Editing an antibody against a GIY-YIG nuclease family protein

The starting design is an antibody Fv, made of a VH and a VL domain, and the model cannot place it on the target with any certainty. That target is a GIY-YIG nuclease family protein from an Omnitrophica bacterium, possibly just one domain of it.

Target: MMWYVYLLRCGNGALYTGISIDVATRVQQHQAGKGSSYVRQHGAQDVVYSEPHRTKSEAMKRECEIKGWTRRKKLGLFGTRLVPSA

Starting design: VH: QVQLVQSGAEVKKPGASVKVSCKASGYTSTNNVIHWVRQAPGQGLEWIGKIFTNEDYVHFNQKFEDRATLTVDRSTSTVYMELSSLRSEDTAVYYCAKVEFLGFNYWGQGTTVTVSS VL: DIQMTQSPSSLSASVGDRVTITCRTSGNVEKFLAWYQQKPGKAPKLLIYNTNSLADAVPSRFSGSGSGTDYTLTISSLQPEDFATYYCQHNIISGYTFGGGTKVEIK

Predicted structure:
Amino acid sequence: MMWYVYLLRCGNGALYTGISIDVATRVQQHQAGKGSSYVRQHGAQDVVYSEPHRTKSEAMKRECEIKGWTRRKKLGLFGTRLVPSA
Amino acid sequence: QVQLVQSGAEVKKPGASVKVSCKASGYTSTNNVIHWVRQAPGQGLEWIGKIFTNEDYVHFNQKFEDRATLTVDRSTSTVYMELSSLRSEDTAVYYCAKVEFLGFNYWGQGTTVTVSS
Amino acid sequence: DIQMTQSPSSLSASVGDRVTITCRTSGNVEKFLAWYQQKPGKAPKLLIYNTNSLADAVPSRFSGSGSGTDYTLTISSLQPEDFATYYCQHNIISGYTFGGGTKVEIK
Repeated sequence: MMWYVYLLRCGNGALYTGISIDVATRVQQHQAGKGSSYVRQHGAQDVVYSEPHRTKSEAMKRECEIKGWTRRKKLGLFGTRLVPSA
Repeated sequence: QVQLVQSGAEVKKPGASVKVSCKASGYTSTNNVIHWVRQAPGQGLEWIGKIFTNEDYVHFNQKFEDRATLTVDRSTSTVYMELSSLRSEDTAVYYCAKVEFLGFNYWGQGTTVTVSS
Repeated sequence: DIQMTQSPSSLSASVGDRVTITCRTSGNVEKFLAWYQQKPGKAPKLLIYNTNSLADAVPSRFSGSGSGTDYTLTISSLQPEDFATYYCQHNIISGYTFGGGTKVEIK
């Protein structure tokens, strides 16, 4: 059974970090207001990143690590910053 | 109420570049993710890439990484897609789209780009 | 990269028929699977997101199901306005790949 660490984009633009064995179902719970209080307050928009882990413990450690990152570092998981021309 | 309005059709020669615009309206566009998708005549849909309009972050389909550029003008709520070194196989309708609820809910009207000698 | 295989590539059906379209993926897409309808000369329209959630204003005759690598779109009673091409799409991680499309023609 794989555990996924995911990033959810919220209505205020924030990147919420969570874990689940079924991210799609978990996001439906968030959209229905049955998830975390943060996501309930700001709304769920879309999942922008997901990575698999073999155990819940590994996923929880990774979740904690990502939660400590700056927004820019989180964005680096699934995008690259544009280099200004000139 | 959300609208994505794209620039008009383009005719280009091989080796040239094209820049297609996509203007968002109907809500605050400064905190959005805009995707680009194309469709060659008689063919399916092909994802090109996305841009986070507030952070200037991009993510491309690897196929287009070397030739595509996505930019945003926040003052006009307009995203631009530029494709360089055009070939005849780049002839397609180019769409911008916005994601809400884990799907592309809003699409621009499409921009036909024709690459011919 | 995740490859998406739709079947059939085309089909013909009568008004009132039940139509099922399948989408198979080369890897687990974690139910992040959407379905789009496209009519000639028009942009695609989102029908289903997150495997089985109906988009706004989409008729209840459309439904989606699936998990892992196997997904389906079902039209329970085909209507004349359902003549279109249908695309599946995964929409997470490193890409947003579309299936090759299924053209639905009404007899």

All structures here are computed, and each binding change is a model's assessment of the interface, not a measurement. Positions run sequentially along each chain, without an antibody numbering scheme. Each mutant is built from and compared with the incumbent, the best design so far.

What happens with VH Y to R at position 57, VH V to L at position 99 and VL F to M at position 32? Prediction: the effect is negative, and the starting design stays. Two aromatic rings are removed, from CDR-H2 and CDR-L1, but neither design docks reliably, so contacts cannot explain the loss.

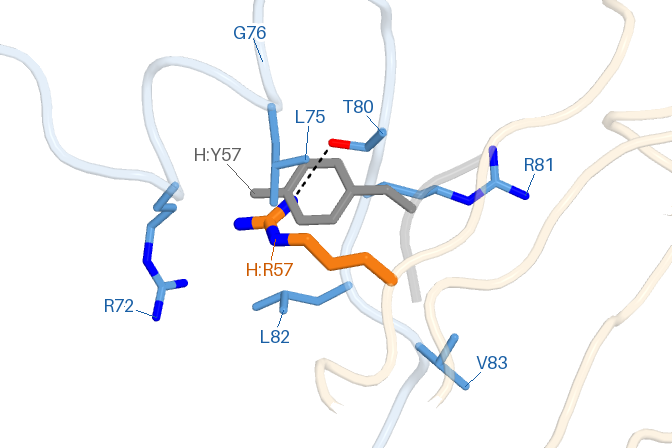
VH Y to R at position 57 near target L75, R81 and L82, with the old side chain gray, the new one orange and target residues blue. Only one of the repeated predictions is pictured each time, with dashes for its possible hydrogen bonds; only those that persist from model to model count as bonds in the text.

What about VH E to K at position 55, VL E to L at position 30 and VL S to D at position 53? Prediction: binding weakens. The edits reverse a charge in CDR-H2, remove one from CDR-L1 and add one to CDR-L2. The placement remains too uncertain to say which matters.

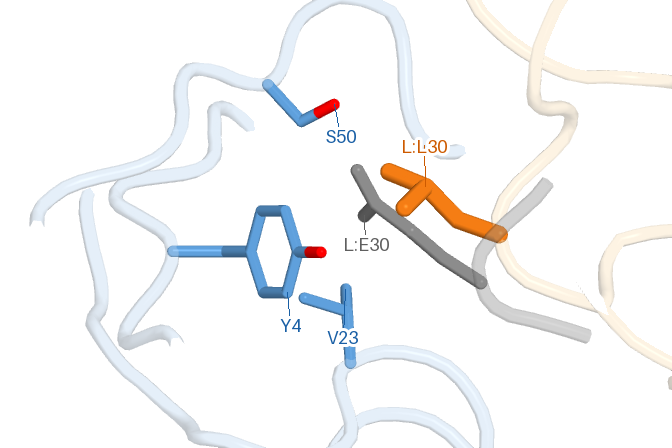
VL E to L at position 30, with target Y4, V23 and S50.

How do VH F to L at position 52 and VL I to T at position 92 fare? Prediction: affinity is lower. Both edits shrink hydrophobic side chains, in CDR-H2 and CDR-L3, and there is still no dependable interface to interpret.

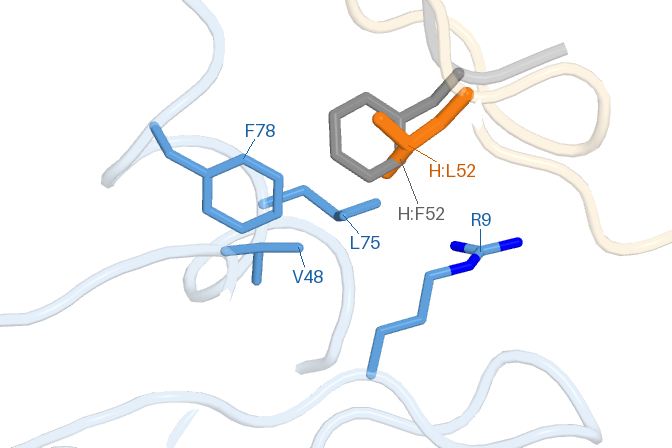
VH F to L at position 52, with target R9, V48, L75 and F78.

What follows from VH F to Y at position 52 and VL I to Q at position 93? Prediction: the pair stabilizes the complex, and this mutant becomes the incumbent. A defined pose appears. VH Y52 rests against target R9 and hydrogen bonds to D46, both on strands, while VL Q93 lies against target Y49. Tyrosine keeps the ring and adds a hydroxyl, a plausible match for this charged patch, though the two edits share the credit.

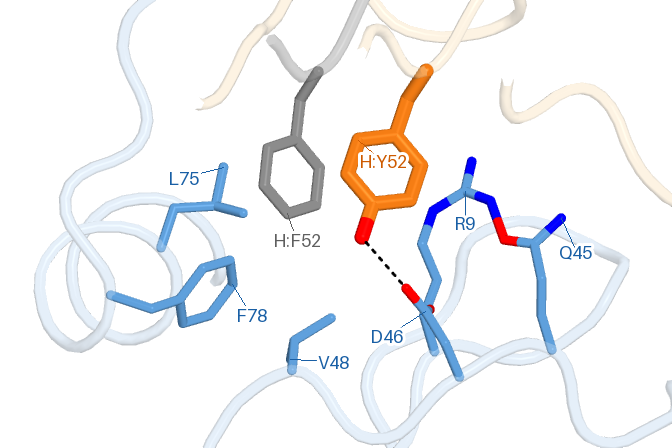
VH F to Y at position 52, with target R9, Q45, D46 and V48.

What do VH N to S at position 31, VH V to I at position 58 and VL N to T at position 52 do? Prediction: binding is essentially unchanged, so the incumbent stays. VH 31 only grazes target Q45 either way, and VL 52 gives up a faint contact with Q28. VH I58 keeps the backbone hydrogen bond to target R81, which needs no particular side chain. Nearby, a new bond to target R9 accompanies lost contacts with L82 and S85.

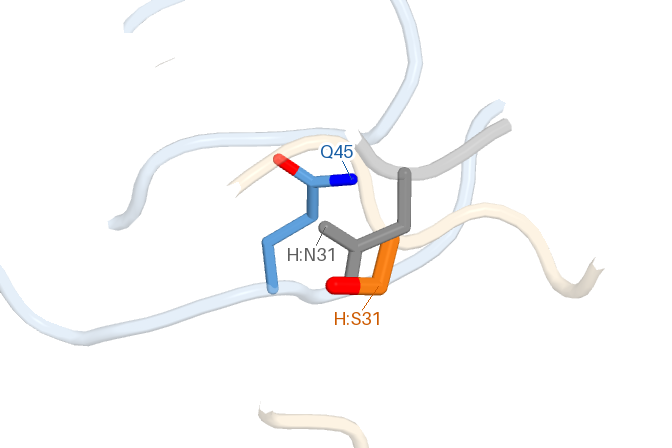
VH N to S at position 31, with target Q45.

What about VH N to S at position 54, VH E to D at position 55 and VL N to L at position 50? Prediction: binding strengthens, and all three edits carry forward. The shorter VH D55 preserves the salt bridges to target R9 and R71, and VH S54 comes just within reach of R9. VL L50 settles against helix residues A24 and Q28 of the target, which asparagine only brushed. That closer hydrophobic fit may contribute to the gain.

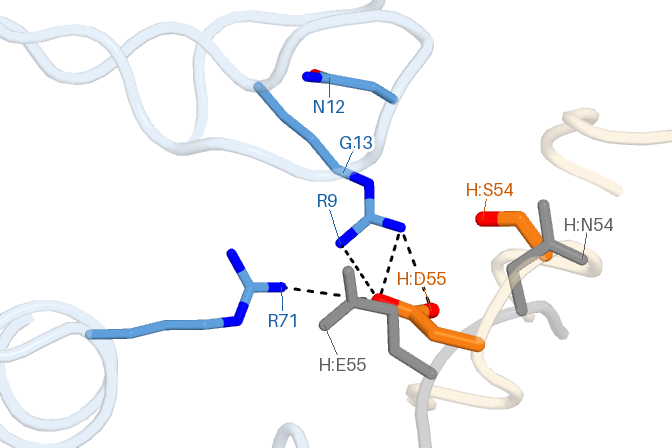
VH E to D at position 55 and N to S at position 54, with target R9, N12, G13 and R71.

What happens with VH Y to F at position 52, VL L to N at position 50 and VL Q to I at position 93? Prediction: these reversions impair binding and are dropped. VH F52 stays in place but cannot hydrogen bond to target D46. VL N50 loses target Q28, and VL I93 trades a bond to the target S50 backbone for nonpolar contact along that strand. The salt bridge from VH D55 to target R71 also goes, so several losses may add up.

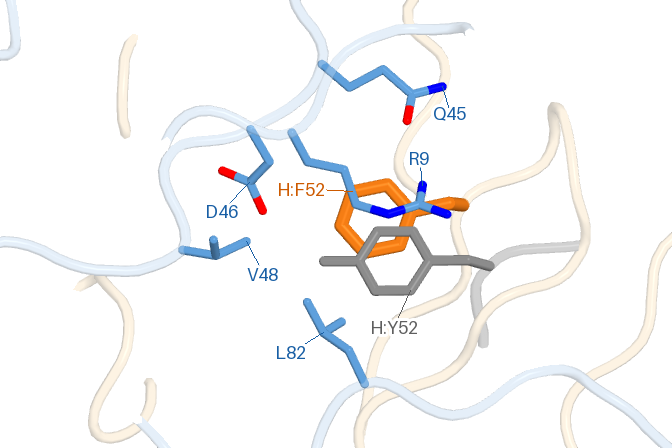
VH Y to F at position 52, with target R9, Q45, D46 and L82.

How do VH Y to D at position 52, VL N to G at position 28 and VL F to E at position 32 fare? Prediction: affinity is far lower, and the defined pose dissolves. In the incumbent, VL N28 hydrogen bonds to target Y4, and VL F32 covers target V23, A24 and V47. The edits would put one acid on that hydrophobic patch and another beside target D46, both probably unfavorable.

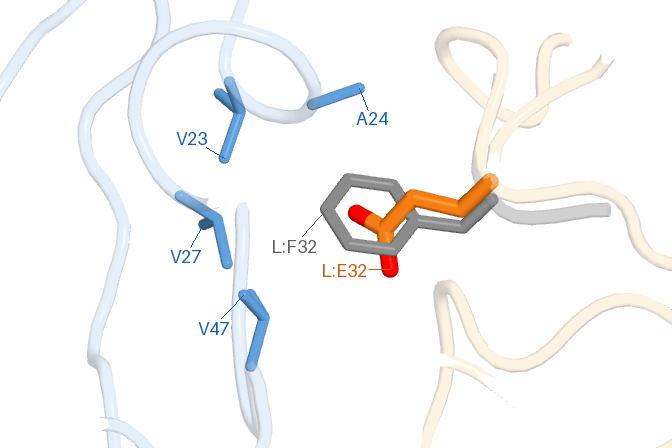
VL F to E at position 32, overlaid on the earlier pose, with target V23, A24, V27 and V47.

What follows from VH Y to R at position 52, VL E to Q at position 30 and VL S to W at position 53? Prediction: the complex is strongly destabilized and no longer docks reliably. The incumbent's VL E30 and S53 hydrogen bond to target S50 and Q28, respectively. An arginine at VH 52 could be repelled by target R9, and tryptophan may crowd the helix, but the causes cannot be separated.

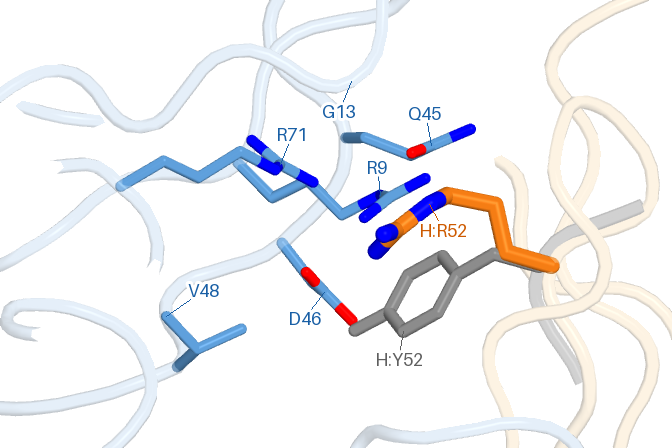
VH Y to R at position 52, overlaid on the earlier pose, with target R9, Q45, D46 and R71.

What do VH Y to F at position 52, VH F to N at position 101 and VL Q to V at position 93 do? Prediction: the effect is about neutral, and the incumbent stays. The pose shifts. VH F52 leaves target D46 for the hydrophobic V48 and F78, VH N101 only skims target Q31, where phenylalanine sat, and VL V93 meets target Y49 instead of bonding to S50. The tyrosine's hydroxyl thus seems dispensable in this other arrangement.

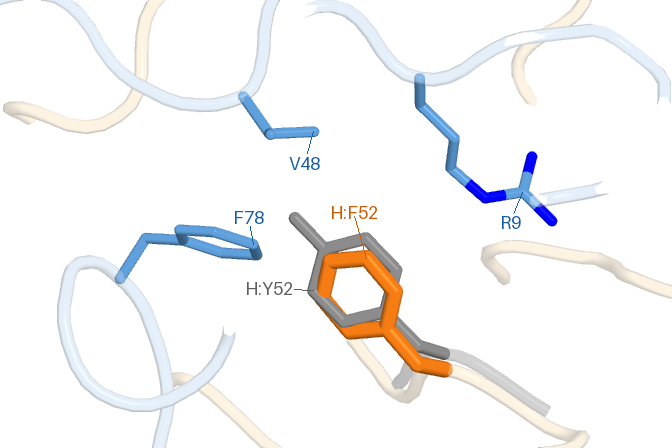
VH Y to F at position 52, with the old binder overlaid on the new pose and target R9, V48 and F78.

What about VL E to L at position 30 and VL S to T at position 53? Prediction: binding improves, giving a new incumbent. VL L30 stays against target Y4, a good partner for a nonpolar side chain, though the bond to S50 is lost. VL T53 likewise loses the hydrogen bond to target Q28. Meanwhile VL F32 reaches target V27 and VL Q93 gains a bond to S50, so better seating may compensate. The same leucine appeared in an earlier losing mutant, with different companions and no settled pose.

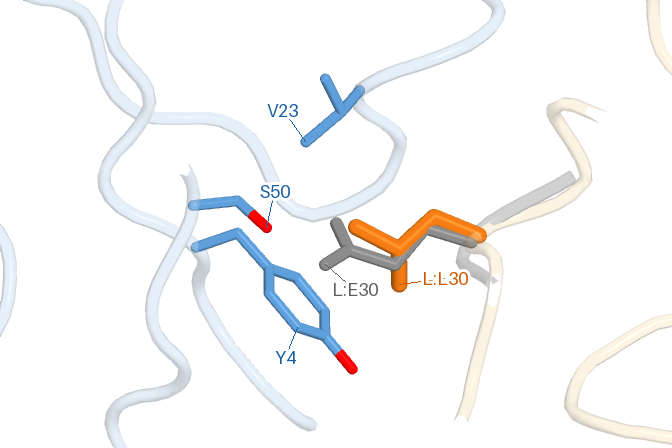
VL E to L at position 30, with target Y4, V23 and S50.

What happens with VH V to F at position 58 and VL F to Y at position 32? Prediction: the effect is strongly negative. VH F58 touches target P84 but loses valine's backbone hydrogen bond to V83. VL Y32 loses target V27 and brings a hydroxyl to a hydrophobic patch. Either change could outweigh the polar contacts gained with target D22 and Q28.

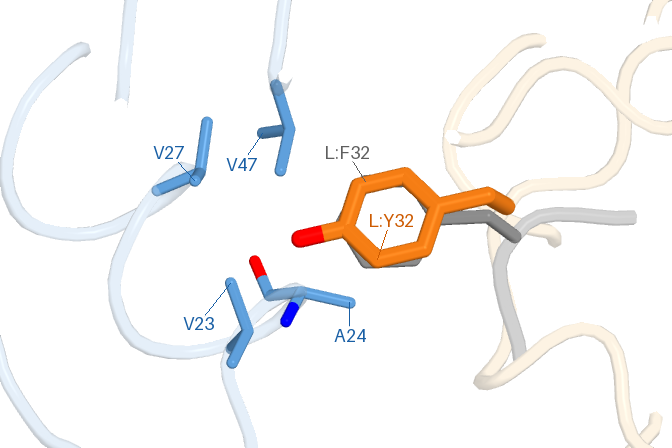
VL F to Y at position 32, with target V23, A24, V27 and V47.

How do VH V to I at position 58 and VL L to I at position 30 fare? Prediction: affinity hardly moves, and neither edit is kept. VH I58 bonds to the backbone of target R81 instead of V83. VL I30 keeps target Y4 and adds V23, while VL F32 loses V27. Both positions appear to tolerate a similar aliphatic side chain.

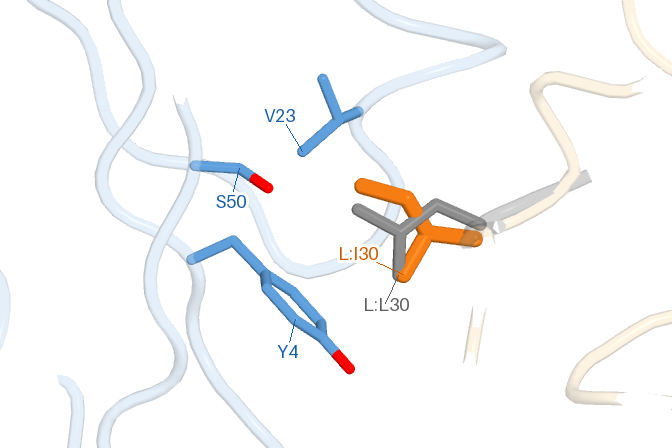
VL L to I at position 30, with target Y4, V23 and S50.

What follows from VH Y to D at position 57 and VL L to F at position 50? Prediction: binding weakens sharply. VH Y57 hydrogen bonds to target R71 and spreads over L75, L82, V83 and P84, whereas aspartate offers only a salt bridge to R9. VL F50 still contacts the target helix at A24 and Q28, so the lost tyrosine surface is the likelier cause.

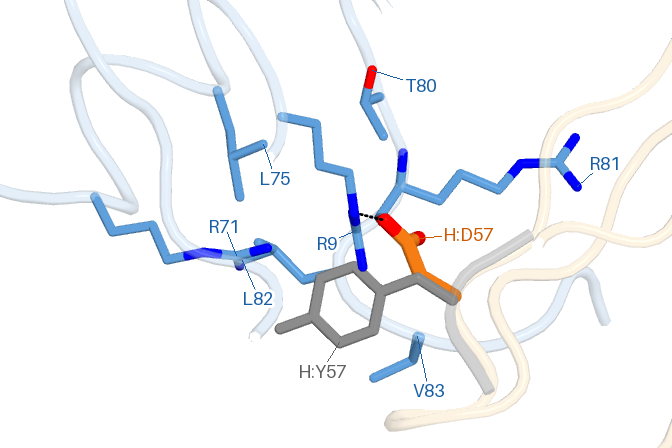
VH Y to D at position 57, with target R9, R71, L75, L82 and V83.

What do VH D to G at position 56, VH G to A at position 103 and VL Y to R at position 96 do? Prediction: the effect is positive, and the mutant becomes the incumbent. VL R96 replaces a hydrogen bond to target D46 with a salt bridge, a plausible source of the gain. VH G56 loses the backbone bond to target S85 and lies loosely along R81 to V83, while VH 103 has no lasting target contact before or after. VH S54 gains a bond to target R9, although VL Q93 lets go of Y49 and S50.

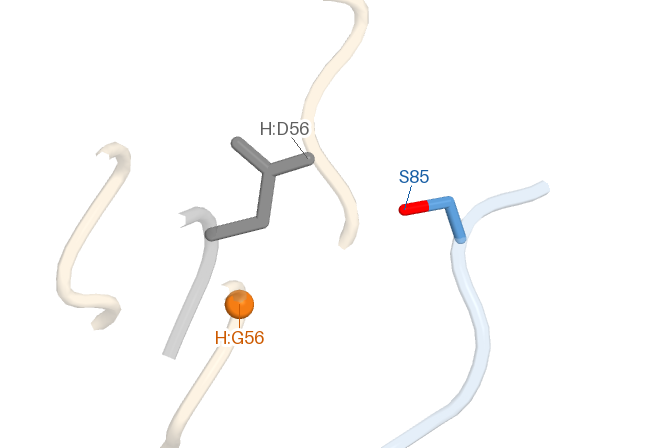
VH D to G at position 56, with target S85.

This mutant is the best overall. Its predicted binding is far stronger than the starting design's, though the modelled interface is only moderately certain.

Final design: VH: QVQLVQSGAEVKKPGASVKVSCKASGYTSTNNVIHWVRQAPGQGLEWIGKIYTSDGYVHFNQKFEDRATLTVDRSTSTVYMELSSLRSEDTAVYYCAKVEFLAFNYWGQGTTVTVSS VL: DIQMTQSPSSLSASVGDRVTITCRTSGNVLKFLAWYQQKPGKAPKLLIYLTNTLADAVPSRFSGSGSGTDYTLTISSLQPEDFATYYCQHNIQSGRTFGGGTKVEIK

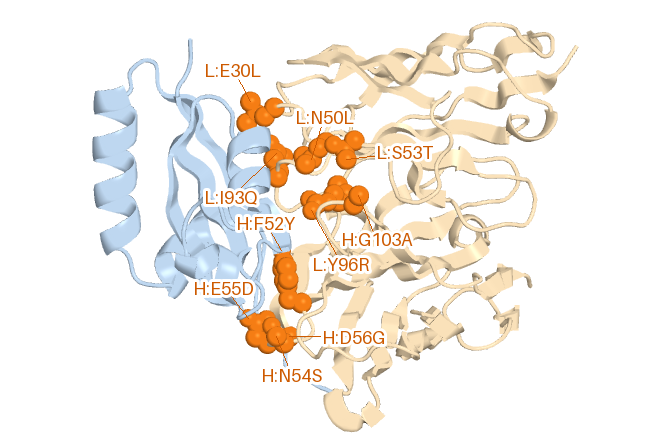
The whole final complex, with the target pale blue, the binder pale orange and side chains that differ from the start as orange spheres.

The predictions favor complementary charges around the target's strands. Target D46 pairs with VH K50 and VL R96 and hydrogen bonds to VH Y52. Target R9 and R71 take an acid at VH 55, with VH S54 also bonding to R9.

Around these, the predictions favor hydrophobic cover: VH Y57 on target L75 and L82, VL F32 on V23, A24, V27 and V47, and VH F101 and VL L50 along the helix around Q28. Leucine or isoleucine at VL 30 suits target Y4. Backbone bonds from VH 58 to target R81 and VL S94 to V48 complete the interface, with valine or isoleucine suiting VH 58.

The changes to avoid are charged residues at VH 52 or 57, polar replacements for VL F32 and a ring at VH 58. Each was tested only alongside other edits, so these cautions are inferences.